Interviewer: The target is peptidyl-tRNA hydrolase from Actinomycetes: MPQSFSSPSPSSFSLQPPSLSGHPDHAVPWGMQIAVRYDKVHPPRRIDVAEAAARAVVALLAAPASAPGGPWNQAVDYWRDGRIRKLVRRARGKRWEEVQEIDGVTITQDGPSGWGRAAARAFVPGPVRPLPGALAKTQVEGTHFPAGDELPSPPAAITARVAKDPAAADEIELGSASASAGALVTIEVTPLHEMTSGKLAAQCGHAAQLAWESPAMEPAFRRAWADDGYRVRVVVPSREQWESTTRPVRITDAGFTELDGPTETTRAYW

The starting design is a 75-residue minibinder: GAEFERALEEVWDRHDDIAVASEEGDVSDELVREIRRVIKDYEELIKEANPEHRAAAKRELKELKEIYRKVMRRR

Co-folded model of the target and the binder:
């Protein structure tokens, strides 16, 4: 029977442009898989999932196991030297439990009252196929979390912030305000294009990785971020802010549409 | 109660299996029959569901019907 009809396309991966690493891609493509926990009754907010995914990526890369001499180091370095791919899948119930047995780092974080706890596991990079056991039993399609008009009105404290800084209005208009307002690193998401929940999480993972790896991040700041559990604040700036500012980290995704060139999806600053 | 939640959880597990099979390109008669059975099970559970479970089940049923359409188009 033909399996070619359902094979994942390159566009299902969240890709960095090849020039980011400066090296050609590997003959066998490698990727970092990310599983996000799905709860059908109490789903977490899209923004909380994206933040948890970004934290999991950095926590994995910063783990002693990923450092030189550690058991994950060779895989992480090999993947980083090629074309960097992250792919987000969802896992519910028993499958979420089973993927915890595969090497990686899990982050959980609470959302506001009424929404589920977000959880994401970033896995040690490996070949994109075959996937390790339980991870092959998770789905890529249908990775959707509530956002926009599915969210309640923002808390009063955030409403007061907009009164003082009208540029924050897009962030809270959709009830998408980060619950991690005190996080040390901010990830901006393009207001110009919509992304699926999975693509958003992968793009935020790219932004967080590049912030962690940035030579511009001071060692003392990097330590403070680690002590804070690598929290990130994901925001959607106004179109005016996005178009008039620049940030030390800027993420471009090559696989956004069939006819478009690279699209800038996220930025990070600290 | 607990009996209803167990039945819904079982339907969700079967739905998840369907989603993975569809993603891998399965278009077999066995898959189509299972999709139809799970759709029917959702419809029965929705009748008895409290508002919270009914909303969740309706969202999942919509997703499953989209998977069904994709599988039928590929056949």
């Amino acid at each position: 029977m033909p399996q070619s009809f359902s094979s994942p396309s390159p566009s299902s991966f969240s890709l960095q442009p090849p020039s980011l690493s400066g090296h050609p891609d590997h003959a066998v493509p490698w990727g970092m898989q990310i599983a996000v926990r799905y709860d059908k009754v109490h789903p977490p907010r899209r923004i909380d999932v994206a933040e948890a995914a970004a934290r999991a990526v950095v926590a994995l890369l910063a783990a002693p196991a990923s450092a030189p001499g550690g058991p994950w180091n060779q895989a992480v370095d090999y993947w980083r030297d090629g074309r960097i791919r992250k792919l987000v899948r969802r896992a519910r119930g028993k499958r979420w439990e089973e993927v915890q047995e595969i090497d990686g780092v899990t982050i959980t974080q609470d959302g506001p009252s009424g929404w589920g706890r977000a959880a994401a596991r970033a896995f040690v990079p490996g070949p994109v196929r075959p996937l390790p056991g339980a991870l092959a039993k998770t789905q890529v399609e249908g990775t959707h979390f509530p956002a926009g008009d599915e969210l309640p009105s923002p808390p009063a404290a955030i409403t007061a912030r907009v009164a003082k800084d009208p540029a924050a209005a897009d962030e809270i208009e959709l009830g998408s305000a980060s619950a991690s307002a005190g996080a040390l690193v901010t990830i901006e998401v393009t207001p110009l294009h919509e992304m699926t929940s999975g693509k958003l999480a992968a793009q935020c993972g790219h932004a967080a990785q590049l912030a962690w790896e940035s030579p511009a991040m001071e060692p003392a700041f990097r330590r403070a971020w680690a002590d804070d559990g690598y929290r990130v604040r994901v925001v959607v700036p106004s179109r005016e802010q996005w178009e008039s500012t620049t940030r030390p980290v800027r993420i471009t995704d090559a696989g956004f549409t069939e006819l478009d060139g690279p699209t800038e999806t996220t930025r990070a600053y600290w | 109660g607990a009996e209803f939640e167990r039945a819904l959880e079982e339907v969700w597990d079967r739905h998840d299996d369907i989603a993975v099979a569809s993603e891998e390109g399965d278009v077999s008669d066995e898959l189509v029959r299972e999709i139809r059975r799970v759709i029917k099970d959702y419809e029965e559970l929705i009748k008895e569901a409290n508002p919270e479970h009914r909303a969740a089940a309706k969202r999942e049923l919509k997703e499953l019907k989209e998977i069904y359409r994709k599988v039928m188009r590929r056949r």

Where do they meet?

Designer: Mostly along target loops, at Y38 to H42, R92 and K137 to E141, with R90 on a strand and R95 on a helix. The binder uses helices 1 and 3. All structures and outcomes here are computed, not measured.

Interviewer: Taking the start as the current lead, would E9D+V20I+S22G be expected to raise or lower binding?

Designer: Lower it, most likely. On helix 1, D9 keeps the salt bridge to target R92 and adds a backbone hydrogen bond. I20 still packs against target K137 and T138 but loses Q139. Position 22 makes no lasting contact, though glycine may weaken the helix.

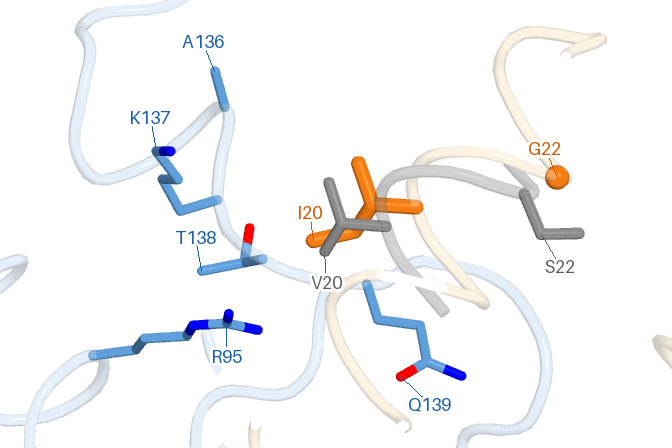
V20I and S22G near target K137, T138 and Q139, with old side chains gray, new ones orange and target residues blue. The close-ups each come from a single predicted structure, whose polar contacts are dashed; the text follows the consensus of the predictions, so the two can differ.

Interviewer: Does V20Y+E24V+E52M retain, exceed or fall short of the current lead's binding?

Designer: It is predicted to fall far short, with no reliable bound structure. Tyrosine may be too bulky for valine's spot, and methionine gives up binder E52's hydrogen bond to target H42. Binder E24 only grazed the target.

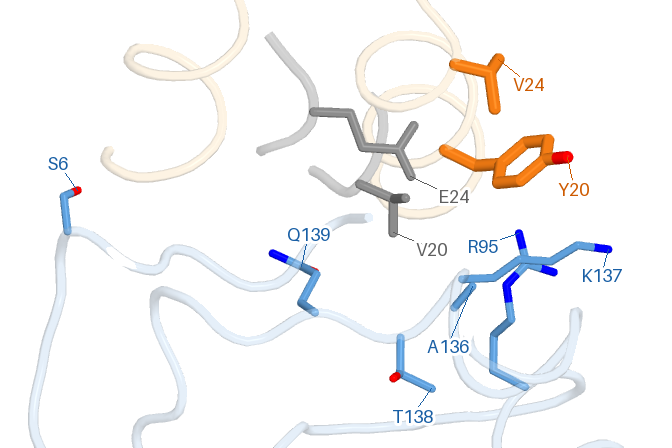
V20Y and E24V with target A136, K137, T138 and Q139.

Interviewer: Does E52N+E60R+E63M bind more or less avidly?

Designer: Much less avidly, by prediction, and its placement is uncertain. Helix 3 loses three acids. E52 bonded to target H42, E60 to Y38 and K40, and E63 to R90. An arginine facing K40 would plausibly be repelled.

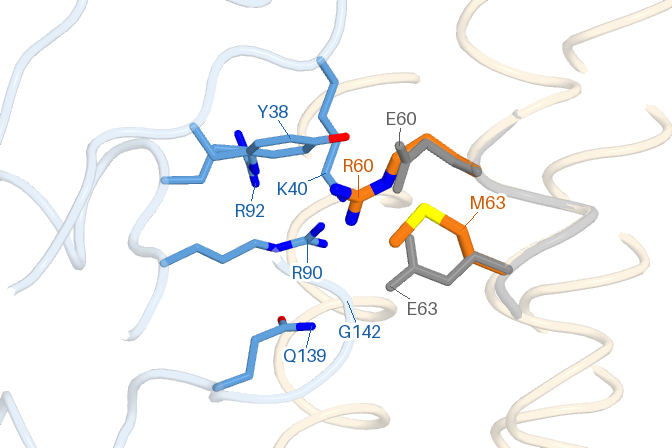
E60R and E63M laid onto the earlier pose, near target Y38, K40 and R90.

Interviewer: Should E24S+H53L+A56W raise or lower binding?

Designer: Lower it sharply, most likely, with no dependable pose. Binder H53 and A56 both rest against target V41, and tryptophan may not fit where alanine does. The three mutations can't be separated, though.

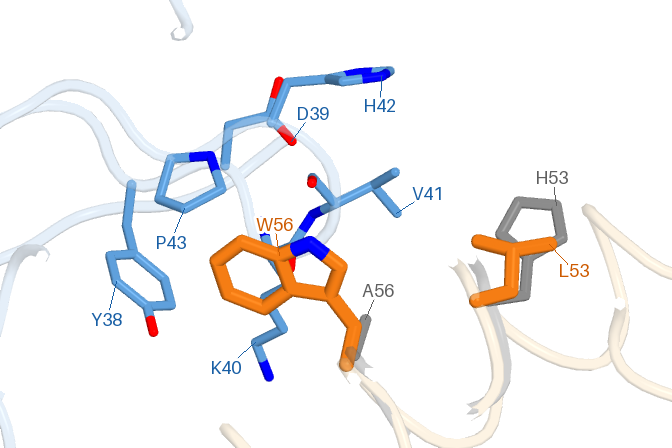
A56W and H53L laid onto the earlier pose, near target K40, V41 and H42.

Interviewer: How does W12F compare with the current lead?

Designer: It exceeds it in predicted binding and becomes the current lead. Phenylalanine keeps tryptophan's packing against target K40, V41 and R92 and adds a backbone hydrogen bond to K40, while binder E52 now also packs against target H42. The smaller ring perhaps lets helix 1 settle more comfortably.

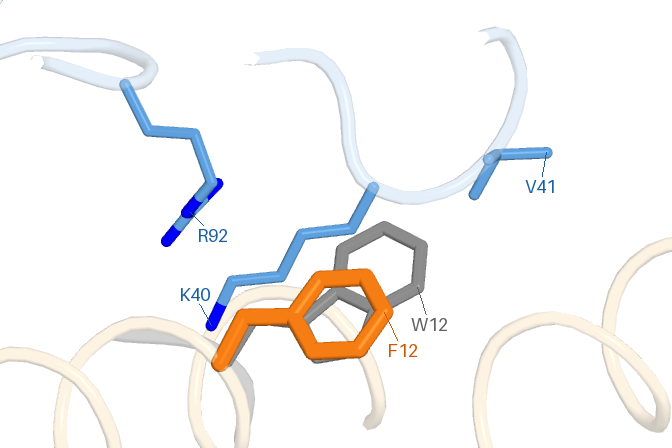
W12F with target K40, V41 and R92.

Interviewer: Is E9Q+F12I+D17N a more or less avid binder?

Designer: Far less avid, the prediction says, with no trustworthy placement. It removes the ring at 12 and neutralizes the binder acids that paired with target R92 and R95. Any of these could matter.

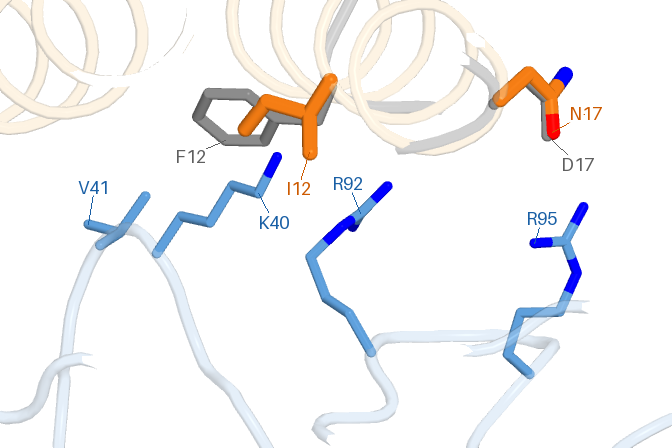
F12I and D17N laid onto the earlier pose, near target K40, V41, R92 and R95.

Interviewer: Would you expect D17E+E23Q+E24D to raise or lower binding?

Designer: Raise it, most likely, so this mutant becomes the current lead. Binder E23 put a negative charge near target E141. Neutral Q23 keeps the hydrogen bonds to the V140 and E141 backbone and adds one to T138. On helix 3, R59 gains packing on target P43, and E63 a hydrogen bond to Q139.

There are losses too. E17 drops the R95 salt bridge, D24 no longer grazes A136, F12 leaves R92 and V20 leaves Q139. Relieved repulsion is a plausible reason for the net gain.

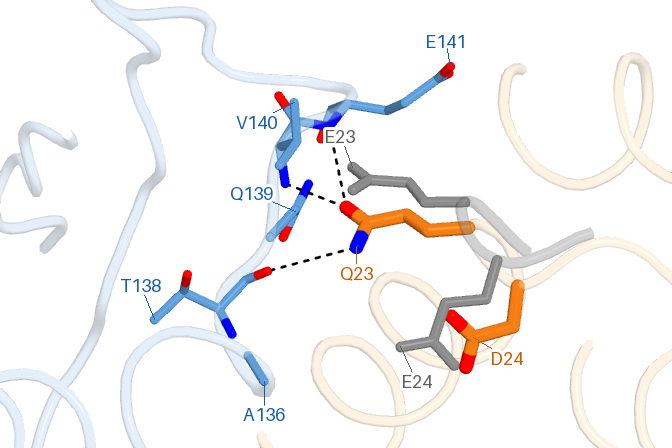
E23Q and E24D with target A136, T138, V140 and E141.

Interviewer: Does Y42Q+E52D+E63H retain, exceed or fall short of that?

Designer: It falls far short in the prediction. Binder Y42, on helix 2, only brushed target K40, and Q42 loses even that. The shorter D52 gives up V41 and scarcely reaches target H42. H63 packs against G142 instead of bonding to R90 and Q139, and binder Q23 loses its T138 bond. Reach and charge on helix 3 both seem to matter.

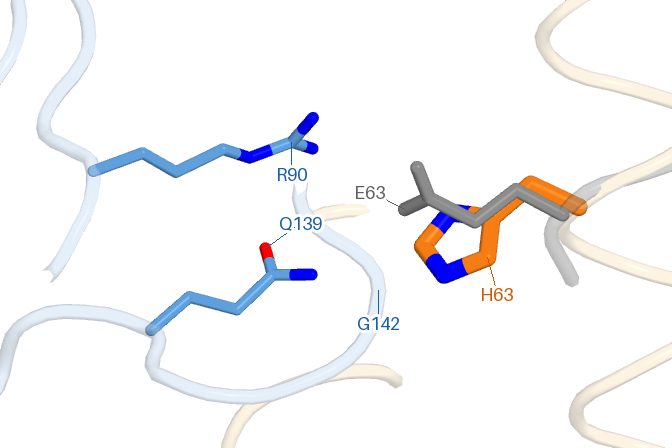
E63H with target R90, Q139 and G142.

Interviewer: Does F12I alone bind more or less avidly?

Designer: Much less avidly, as modelled, with no convincing bound structure. Since tryptophan and phenylalanine both pack here, I infer that target K40 and V41 favor a flat ring over a shorter, branched side chain.

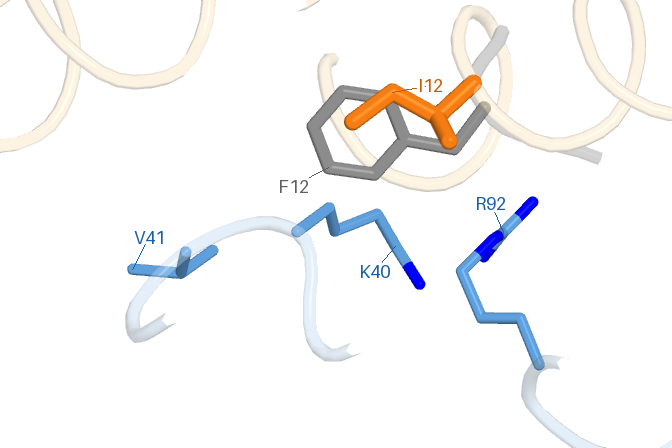
F12I with target K40, V41 and R92.

Interviewer: Would I39M be expected to raise or lower binding?

Designer: Neither; it would likely leave binding about unchanged. Neither side chain at this helix 2 position holds a contact with the target. The current lead stays.

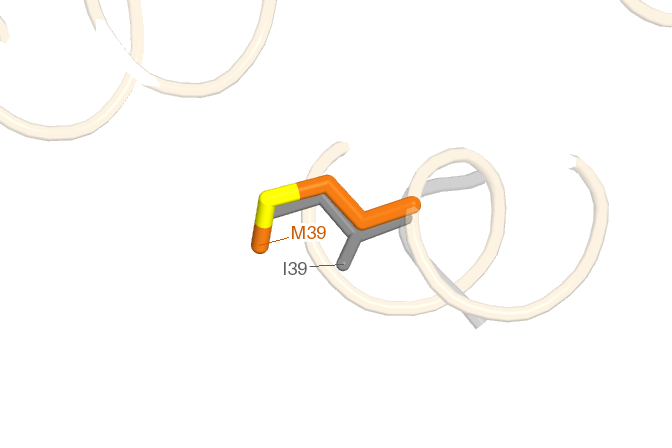
I39M, with no target residue close enough to draw.

Interviewer: Where does V20I+V27T+I39M stand against the current lead?

Designer: It roughly retains the predicted binding and isn't carried forward. I20 adds target Q139 to valine's K137 and T138 contacts, without evident benefit. Binder positions 27, in a loop, and 39 stay clear of the interface.

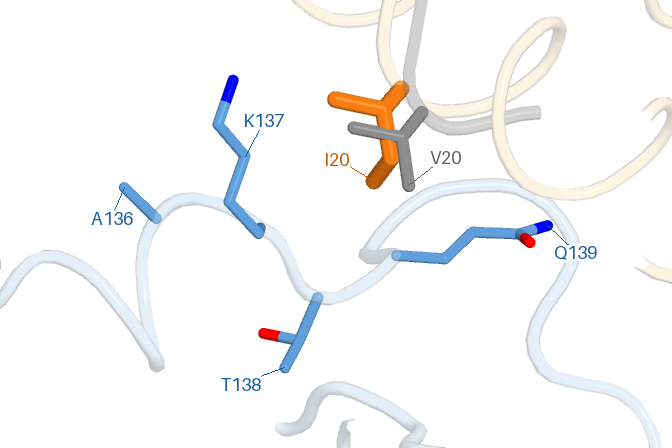
V20I with target K137, T138 and Q139.

Interviewer: Does E17D+V20I+K70R bind more or less avidly?

Designer: More avidly, by prediction, making it the current lead. D17 restores the salt bridge to target R95, I20 reaches Q139, and R70 on helix 3 keeps lysine's salt bridge to E141. Binder Q23 loses its packing on V140. The restored bridge is an attractive explanation, but no mutant isolates it.

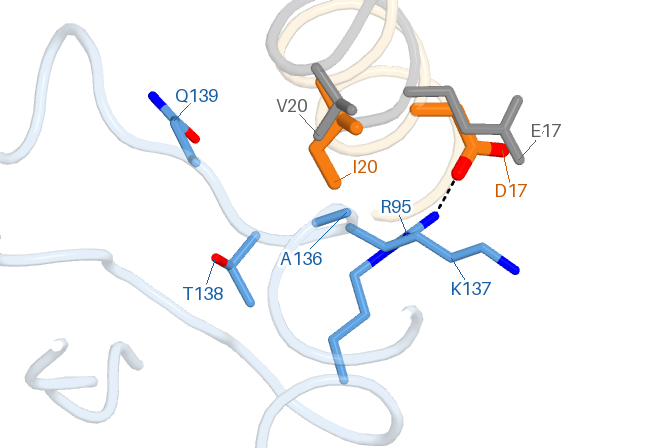
V20I and E17D with target R95, K137, T138 and Q139.

Interviewer: Should Q23E raise or lower binding?

Designer: Lower it greatly, most likely. Glutamate bonds to the backbone of target V140 and E141 but loses the T138 bond and Q139 packing, and binder F12 regaining R92 doesn't compensate. Glutamine's amide can donate a hydrogen bond to a backbone carbonyl, which a carboxylate cannot, and it brings no negative charge near E141.

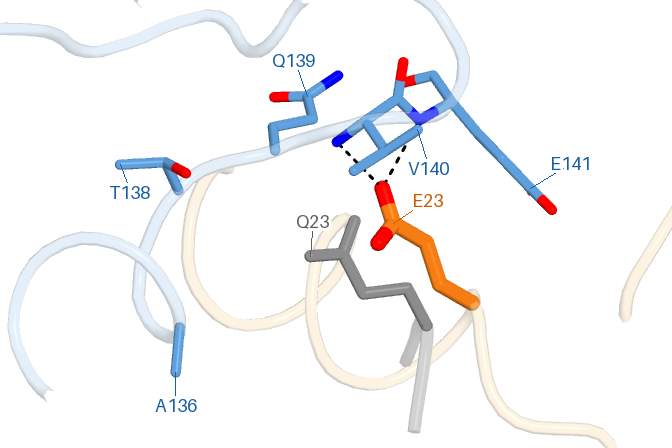
Q23E with target T138, Q139, V140 and E141.

Interviewer: Does D24N+D26V+V27T retain, exceed or fall short of the current lead's binding?

Designer: It is predicted to fall short. These positions, at the end of helix 1 and in the following loop, have no stable target contact before or after, so contacts don't explain the drop.

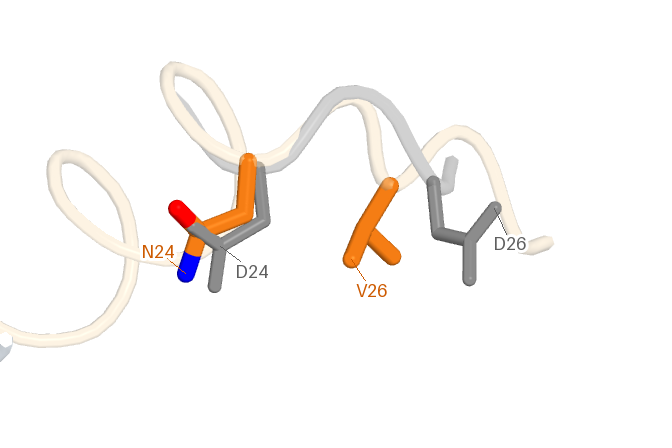
D24N and D26V, with no target residue close enough to draw.

Interviewer: Which design comes out best overall?

Designer: The one carrying W12F+V20I+E23Q+E24D+K70R, with D17 back as it began. It is predicted to bind far better than the start, with a confidently modelled interface.

Its sequence is: GAEFERALEEVFDRHDDIAIASQDGDVSDELVREIRRVIKDYEELIKEANPEHRAAAKRELKELKEIYRRVMRRR

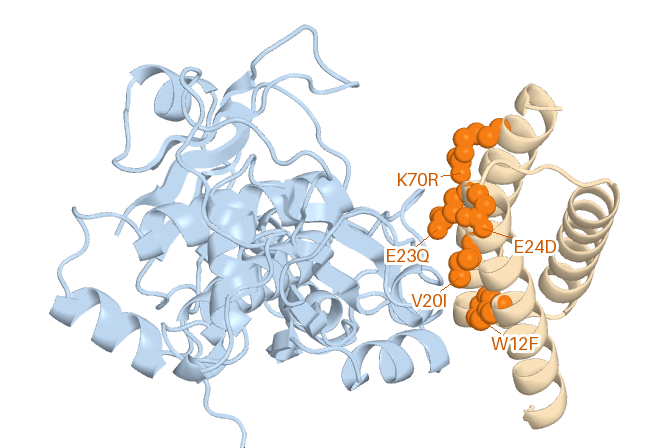
The final complex, with the target pale blue, the binder pale orange and side chains that differ from the start as orange spheres.

Interviewer: What does this target want from a binder?

Designer: The predictions favor an aromatic ring at binder position 12, preferably phenylalanine, against target K40 and V41, and glutamine at 23 along the T138 to E141 loop. Single mutations support both.

The rest is inferred from combined mutations and contacts. Binder acids E9, D13, D16 and D17 meet target K40, R92 and R95, while E52, E60 and E63 reach H42, Y38, K40 and R90. A basic residue at 70 pairs with target E141. Valine or isoleucine suits 20, and H53 and a small A56 sit against target V41.

The predictions argue against isoleucine at 12 and glutamate at 23 and, less certainly, against bulky rings at 20 or 56 or stripping the acids from helix 3.